Shaping a minibinder against a cyanobacterial short-chain dehydrogenase

The surface our binder covers on this short-chain dehydrogenase from Cyanophyceae is a patchwork of helices and loops. It offers hydrophobic side chains, exposed backbone, and charges of both signs. The binder is a helical miniprotein of 69 residues.

Here is the target: MRLSNKAVVVVGGSSGIGLAVAKQAHSEGANVVILGRSSTKLEQAKSLIGENVKAIATDVMDELAIKQAFVEIGTFDHLFISAQDASTAPLLEITMEQLRPTLDSKIWGAFHVVKHSVSQIRPNGSIVFISGLAGRRGYSGLAVAGAANAGIEAVARNLAVELAPIRVNTVCAGVIDTDMLDRVFGDRRGEVVKAIADKLPVKRIGKPEEIADAVLFLMGNGFMTGATLLVDGGDALV

And here is the starting binder: SEKEKMTKKLLKGAEKAKFDLTKQEAENFAQVILEDEDLLDYYKLFASDDDKNSYYAFERLFSILLFSQ

Predicted starting complex, target first:
């Protein structure tokens, strides 16, 4: 198994792409630790991932809590950070209070995690961030989200040099099918996603497992650092 | 109820966004938001009564469903 005897820490591991990464890492033999804000979602996630999964309730915005969480975790091999906050509205229509949480969580939250964990990453270990297409293309209403997504990619490139030999990479994800889509739309889910899917070269939206596969690839490839892998079904080209 | 108020706001936001959202789907969406502290925090940033915030609340939360941002 690709991650046998490896410890993998997933920030934002109780739902979405983070949960998919945690599940895939566990199935590949890793000892998995998940972090998230909700104890209830973390307990549900533990049952979905499998046996011997550790969960720690914490908020990336609480630097002391993050420090304490990593004291409890100890040494480990790979870190995935998927904490997400994004504001969408035209810049002239949104208050600074509405804007600020996106950068706070995506950028400063990531800094809290890295600053208090990097000394505990074993040799040949790595960090993987997640970003999105708002950092690569112009979208009305996404100036702050775009800054956060482009910013985290830049953070990864600079940290790849600064923290060497620890490797630091990013996955830029496109449109991904989620459990929430099923819960909201049910049988109509296919109709809702069809317009998006028809525009993509691959003619479908992605699965969380496909993003997780790219994340684990970056964890395991010792020659990749400072890279951003675009996993978007061709969305950036159309 | 809080769910009913949120359902109405999501339907209003979807109408402004020209997205076909049924009442049942808006109720399901409201339930998902109420169960998730992160989504509820985002909803509250845009929860004022004006039409613009209804539109932005819907757009923001819908984009999170897709991880497209």
């Amino acid at each position: 198994m690709r991650l046998s005897n490896k410890a993998v820490v997933v920030v934002g591991g109780s739902s979405g792409i983070g949960l998919a990464v945690a599940k895939q890492a566990h199935s590949e033999g890793a000892n998995v630790v998940i972090l998230g804000r909700s104890s209830t979602k973390l307990e549900q996630a533990k049952s979905l991932i499998g046996e011997n999964v550790k969960a720690i309730a914490t908020d990336v915005m609480d630097e002391l809590a993050i420090k304490q969480a990593f004291v409890e975790i100890g040494t480990f091999d790979h870190l995935f950070i998927s904490a997400q906050d994004a504001s969408t509205a035209p810049l002239l229509e949104i208050t600074m209070e509405q804007l600020r949480p996106t950068l706070d969580s995506k950028i400063w939250g990531a800094f809290h995690v890295v600053k208090h964990s990097v000394s505990q990453i074993r040799p040949n270990g790595s960090i993987v961030f997640i970003s999105g297409l708002a950092g690569r293309r112009g979208y009305s209403g996404l100036a702050v989200a775009g800054a956060a997504n482009a910013g985290i990619e830049a953070v990864a490139r600079n940290l790849a040099v600064e923290l060497a030999p620890i490797r630091v990479n990013t996955v830029c994800a496109g449109v991904i099918d989620t459990d929430m889509l099923d819960r909201v739309f049910g049988d109509r889910r296919g109709e809702v996603v069809k317009a998006i899917a028809d525009k993509l070269p691959v003619k479908r939206i992605g699965k969380p497992e496909e993003i997780a596969d790219a994340v684990l690839f970056l964890m395991g490839n010792g020659f990749m650092t400072g890279a951003t892998l675009l996993v978007d079904g061709g969305d950036a080209l159309v | 109820s809080e769910k009913e108020k949120m359902t109405k706001k999501l339907l209003k936001g979807a109408e402004k966004a020209k997205f076909d959202l049924t009442k049942q789907e808006a109720e399901n969406f409201a339930q998902v938001i109420l169960e998730d502290e992160d989504l509820l925090d985002y909803y509250k940033l845009f929860a004022s009564d004006d039409d613009k915030n209804s539109y932005y609340a819907f757009e923001r939360l819908f984009s999170i469903l897709l991880f497209s941002q």

Every structure and every effect on binding described here is computed, not measured.

At the outset, binder Phe19, Leu21, Phe29, Val32, Phe62, Leu65 and Leu66 cover a hydrophobic patch around target Met180, Leu181, Val184 and Phe185. Acidic binder residues pair with target Arg37, Lys41, Arg183 and Arg188, while the binder's fourth helix runs along the target loop from Ala86 to Pro90. Each design mutates the running best and is compared with it. Mutations always carry binder numbering.

We begin with Glu35→Asp/Lys52→Glu, which is predicted to leave binding about the same. The shorter Asp35 still makes the salt bridge to target Arg183. Binder position 52, in the fourth helix, gives up its bridge to target Glu93, so that pairing seems dispensable. The starting design remains the running best.

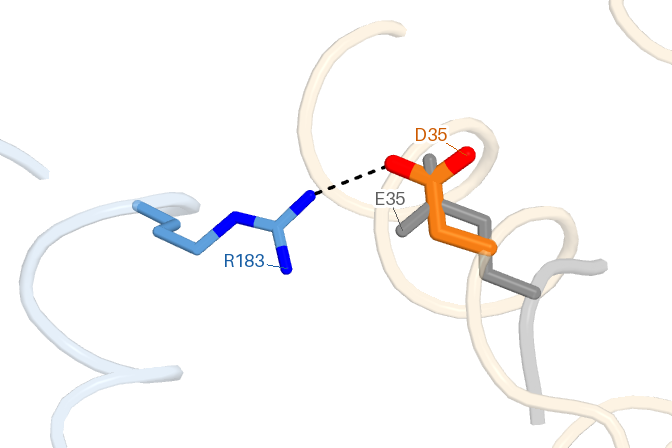
Glu35→Asp beside target Arg183, with the old side chain in gray, the new one in orange and the target in blue. These views use one predicted model apiece and draw its polar contacts as dashes; the discussion ignores those that don't recur across predictions.

Asp38→Thr/Leu45→Lys/Arg60→Tyr is predicted to diminish binding. In the binder's third helix, neutral Thr38 cannot keep the salt bridge to target Arg37, and position 45 loses its backbone hydrogen bond to target Gln98. Binder Tyr60 rests against target Thr88 and Ala89 but lacks the arginine's hydrogen bond to the target backbone. Any of these polar losses could be responsible.

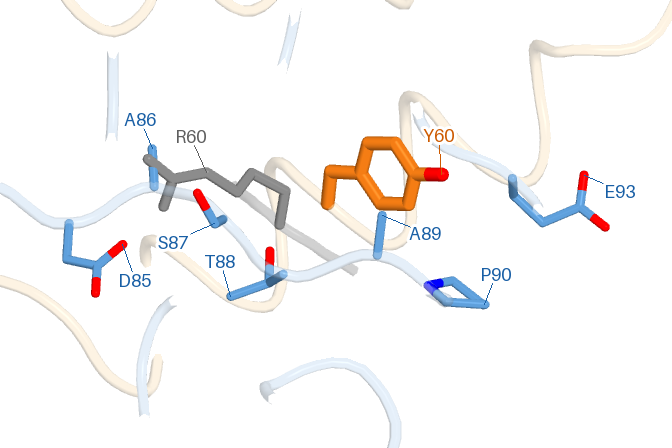
Arg60→Tyr and the target stretch from Asp85 to Pro90, with Glu93.

With Arg60→Asn/Ser68→Gly, the binder is predicted to bind more tightly. Asn60 still lies against target Ser87 and Thr88, and its hydrogen bond moves from the backbone of target Ala86 to that of Thr88. A short amide is a natural partner for exposed backbone. In the binder's tail, Ser68 only grazed the target, whereas Gly68 makes a backbone-to-backbone hydrogen bond with target Ile17, perhaps because glycine bends so freely. We cannot divide the credit, and both mutations enter the running best.

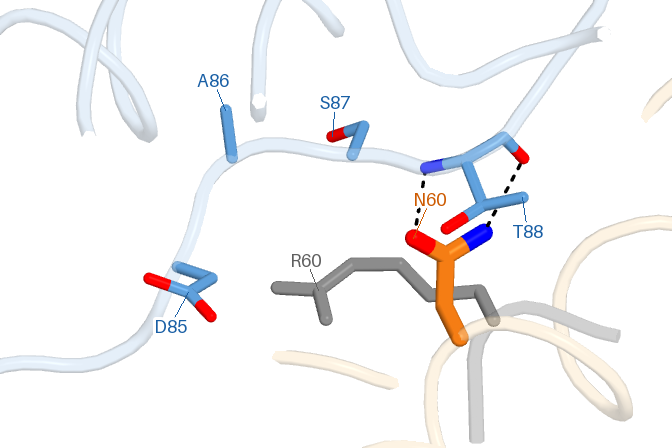
Arg60→Asn alongside target Asp85, Ala86, Ser87 and Thr88.

For Asp20→Lys/Asn53→Ser, predicted binding is essentially unchanged. Binder loop position 20 loses a salt bridge to target Arg188 but keeps its backbone hydrogen bond to it, which needs no particular side chain. Binder Asn53 is only marginally in contact at this stage, so serine has little to lose. Neither mutation is kept.

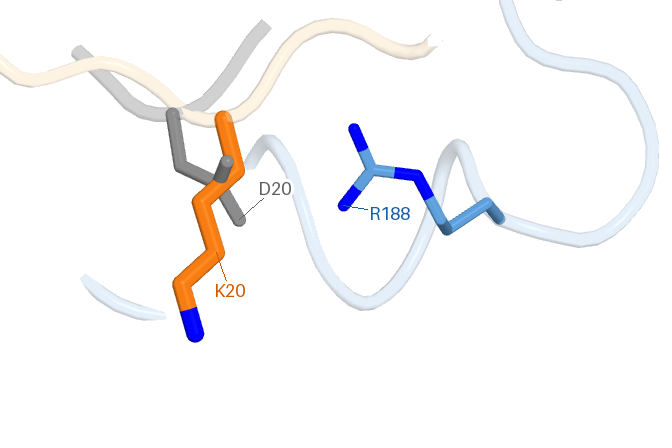
Asp20→Lys near target Arg188.

Glu35→Gln/Asn60→Arg is predicted to bind more weakly. Binder Gln35 reduces the salt bridge with target Arg183 to a neutral hydrogen bond. The restored Arg60 leaves target Ser87 and Thr88 for a salt bridge with Asp85 and a hydrogen bond to the Ala86 backbone. That new charge pair evidently does not make up for what the design gives away.

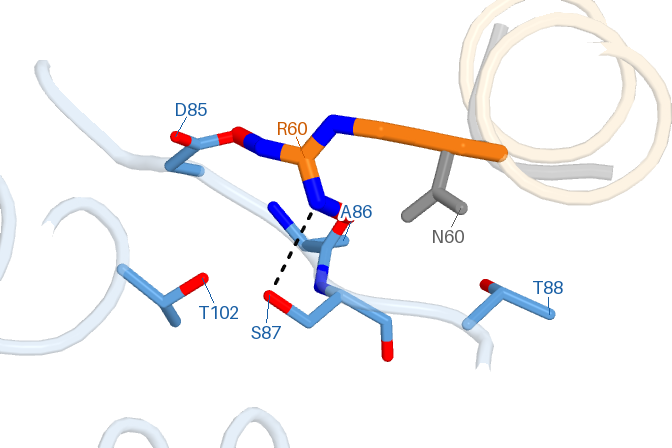
Asn60→Arg with target Asp85, Ala86, Ser87 and Thr88.

The pair Val32→Glu/Asp36→Met is predicted to diminish binding. Glu32, in the binder's second helix, takes over the salt bridge to target Arg183 from binder Glu35, which turns to target Lys41. Binder Met36 touches that lysine but cannot complement its charge. The bridges are largely reshuffled, and a carboxylate now sits against hydrophobic target Met180, which may be the real cost.

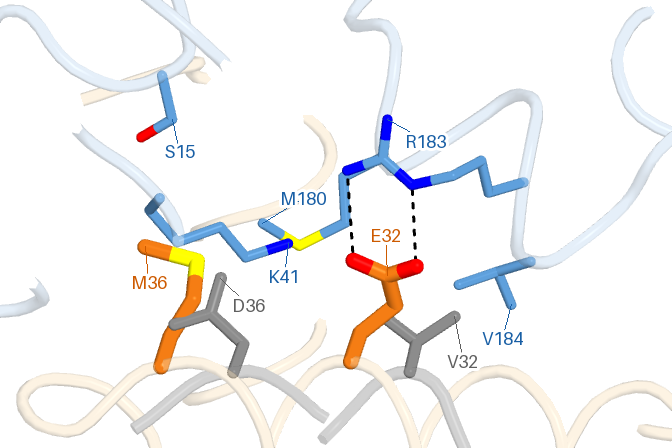
Val32→Glu/Asp36→Met among target Lys41, Met180, Arg183 and Val184.

Phe67→Ser/Gln69→Phe is predicted to boost binding. Binder position 67 gives up its contact with target Gly174 and Val175. Meanwhile the terminal residue, a glutamine that brushed many neighbours loosely, becomes a phenylalanine seated against target Ile17 and Ile130. An aromatic ring plausibly does more between these hydrophobic side chains than at its old position. Both mutations join the running best.

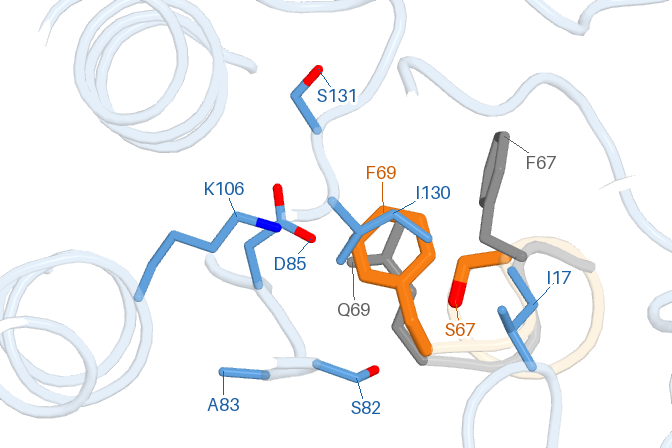
Gln69→Phe/Phe67→Ser with target residues including Ile17, Ala83, Asp85 and Ile130.

Asp20→Lys/Glu37→Asp/Ile64→Met makes no appreciable difference to predicted binding. Binder Lys20 again keeps the backbone bond to target Arg188, though it brings two positive charges together. Binder Asp37 stays at the fringe, as the glutamate did, and Met64 settles against target Gln84 and Ala86. The effects may be small or may cancel, and the running best stands.

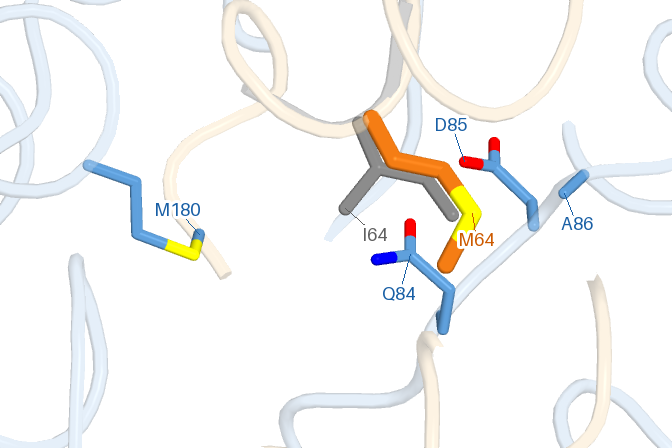
Ile64→Met near target Gln84, Asp85, Ala86 and Met180.

With Glu35→Trp/Leu65→Trp, the design is predicted to bind far more weakly. Binder Trp35 abandons the salt bridge to target Arg183 and lies near target Lys41. Binder Trp65 extends across the hydrophobic patch to target Phe185, but the backbone hydrogen bond to target Thr178 disappears. The large ring may hold the binder's backbone out of position, so covering more surface need not help.

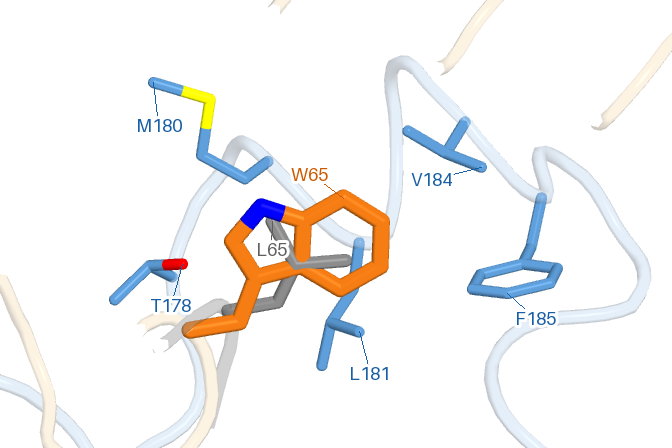
Leu65→Trp against target Thr178, Met180, Leu181, Val184 and Phe185.

Asn28→His/Glu37→Asp/Asn60→His is predicted to diminish binding. Binder His28 still touches target Val184 but loses the asparagine's hydrogen bond to its backbone. Binder Asp37 remains peripheral, and His60 actually extends its backbone bonding to target Ala89. The loss at position 28 is the most visible suspect, although the mutations are not separated.

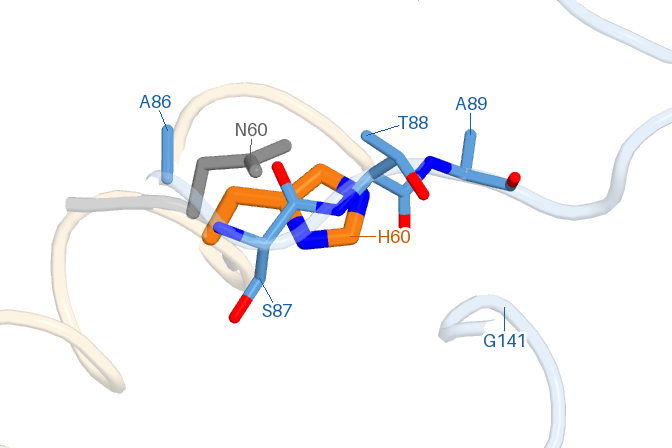
Asn60→His along target Ala86, Ser87, Thr88 and Ala89.

Leu39→Pro/Leu45→Val/Phe69→Tyr is predicted to diminish binding sharply. The whole binder sits differently. Its Val45 loses target Gln98 and Pro101, its Tyr69 leaves target Ile17 and Ile130, and its Pro39 makes no lasting contact. Proline may distort the binder's third helix, and tyrosine's hydroxyl may suit a hydrophobic site poorly, but with so much movement the cause stays open.

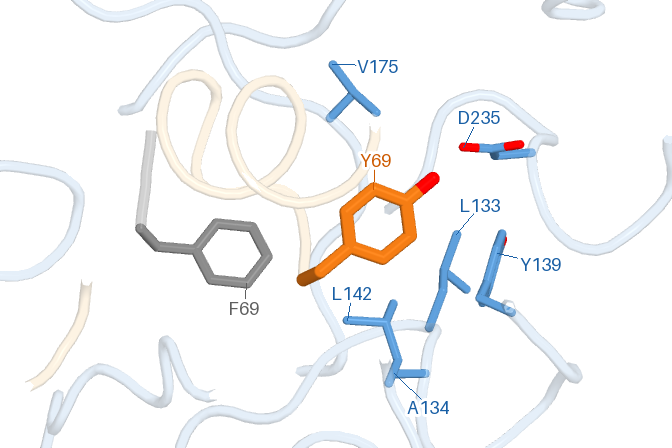
Phe69→Tyr, with the old binder laid onto the new pose, near target Leu133, Ala134, Tyr139 and Val175.

Predicted binding holds steady with Ser48→Gly/Asp51→Ala. These binder positions, in a loop and early in the fourth helix, make no persistent contact with the target before or after. A neutral result fits, and we keep the running best.

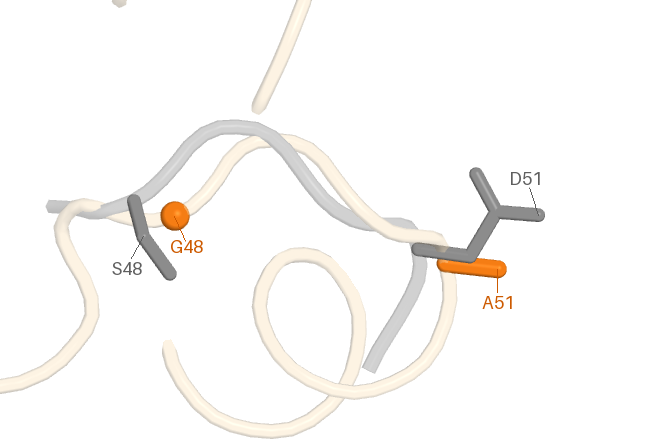
Ser48→Gly/Asp51→Ala, with no target residue close enough to draw.

Lys52→Arg/Leu65→Phe is predicted to bind more weakly. Binder position 52 only skims target Glu93 either way, and Phe65 keeps the leucine's hydrophobic partners and its backbone bond to target Thr178. Elsewhere, binder Asn53 loses a hydrogen bond it has by now formed with target Gln98, while other contacts appear. The contacts offer no clear explanation, though both aromatic replacements for binder Leu65 occur in weaker predicted binders.

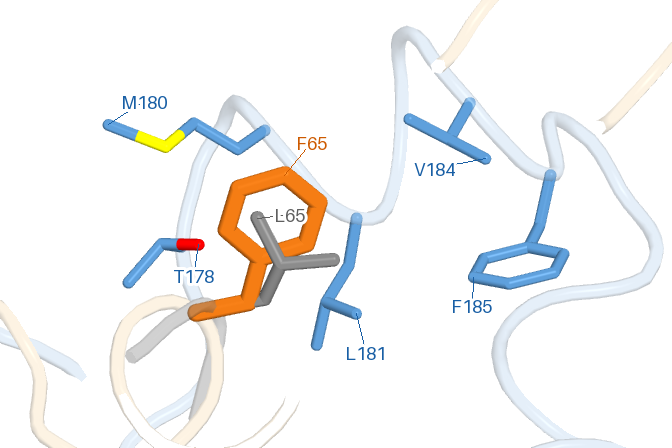
Leu65→Phe with target Thr178, Met180, Leu181, Val184 and Phe185.

For Asp36→Gln/Leu45→Val/Ile64→Phe, the prediction is weaker binding. Binder Gln36 trades the salt bridge with target Lys41 for a hydrogen bond. The shorter Val45 keeps its backbone bond to target Gln98 but no longer reaches target Pro101. Binder Phe64 gains contact with target Gln84 and Met180, apparently too little to compensate.

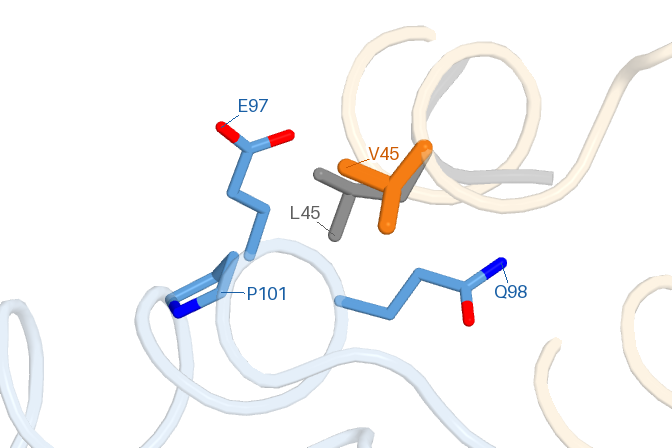
Leu45→Val near target Glu97, Gln98 and Pro101.

Glu37→Asp/Tyr42→Thr/Ile64→Met is predicted to bind more tightly. Binder Asp37 now lies against target Arg37 and hydrogen-bonds to it through its backbone, while Met64 only grazes the target. Thr42, in the binder's third helix, gives up the tyrosine's contacts with target Gln84 and Ala86, and binder Asp38 moves against Gln84. The other two mutations already appeared together in a neutral design, with Asp20→Lys, which points toward Thr42 without isolating it. Perhaps removing the bulky ring lets the helix settle closer. All three are carried into the running best.

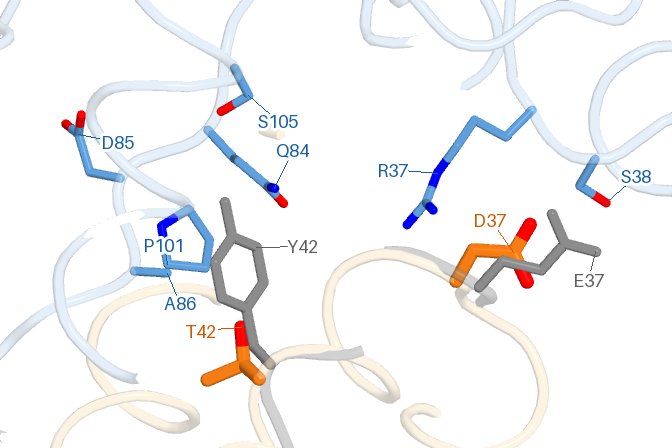
Tyr42→Thr/Glu37→Asp with target residues including Arg37, Ser38, Gln84 and Ala86.

Phe19→Ala/Asp36→Arg is predicted to diminish binding. Binder Ala19 is too small to reach target Phe185 and Val192, which the ring covered. Binder Arg36 replaces a salt bridge with a positive charge beside target Lys41, and the neighbouring binder Asp37 and Asp38 lose polar contacts with target Arg37. Lost hydrophobic cover and repulsion are both plausible causes.

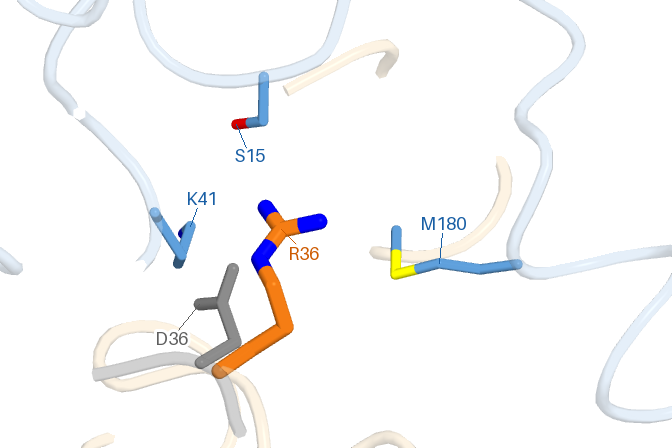
Asp36→Arg near target Ser15, Lys41 and Met180.

With Leu45→Glu/Phe46→Leu/Tyr56→Lys, the binder is predicted to bind more weakly. Binder Glu45 loses the backbone bond to target Gln98 and most of its contact with Pro101, while Leu46 still touches Gln98. Binder Lys56 keeps target Ala89 and Glu93 but loses Pro90. Charged side chains are probably poor substitutes where a leucine and an aromatic ring lay against prolines.

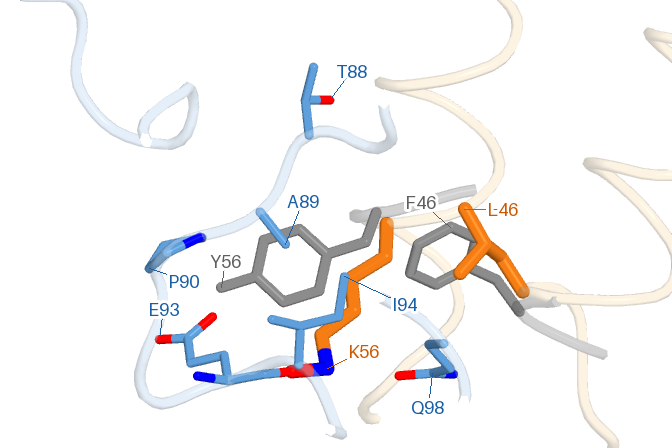
Tyr56→Lys/Phe46→Leu with target Ala89, Pro90, Glu93 and Gln98.

The best design overall therefore carries Glu37→Asp/Tyr42→Thr/Arg60→Asn/Ile64→Met/Phe67→Ser/Ser68→Gly/Gln69→Phe. It is predicted to bind far more tightly than the start, and its modelled interface is a confident one.

Its sequence is: SEKEKMTKKLLKGAEKAKFDLTKQEAENFAQVILEDDDLLDTYKLFASDDDKNSYYAFENLFSMLLSGF

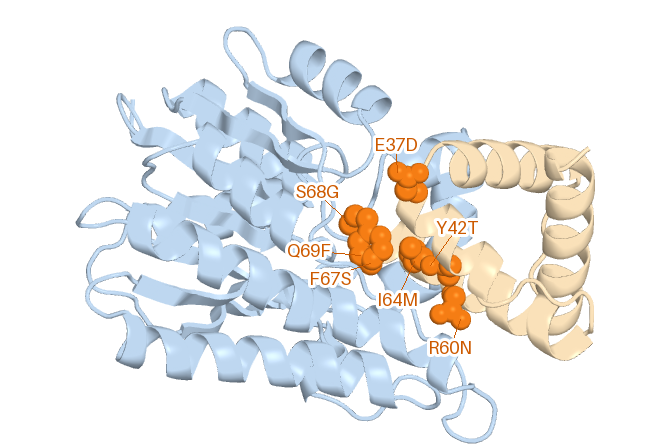
The whole final complex, with the target in pale blue, the binder in pale orange and the side chains that differ from the start as orange spheres.

What does this target want? Since the mutations come in groups, preferences at single positions are inferences. The predictions favor hydrophobic cover over the target patch from Met180 to Phe185 and over Val192, supplied by binder Phe19, Leu21, Phe29, Val32, Phe62, Leu65 and Leu66, with leucine rather than an aromatic at 65. They favor acids at binder positions 35, 36, 38 and 41, facing target Arg183, Lys41 and Arg37, with binder Glu25 pairing with target Arg188. Asparagines at binder 28 and 60 suit the target backbone at Val184 and Thr88, while binder Leu45 and Tyr56 cover target Pro101 and Pro90.

The predictions also favor a small residue at binder 42 and a tail ending in Gly68 and Phe69. In the final model, that tail hydrogen-bonds through its backbone to target Ile17 and Ser15, and the ring rests by target Ala83 and Asp85. Binder positions 20, 48, 51 and 52 look tolerant. The predictions argue against neutralizing or reversing the acids that face the target's positive charges, placing charges on its hydrophobic surfaces, shrinking binder Phe19 or Leu45, putting proline in the third helix, and adding bulk where a leucine already fits.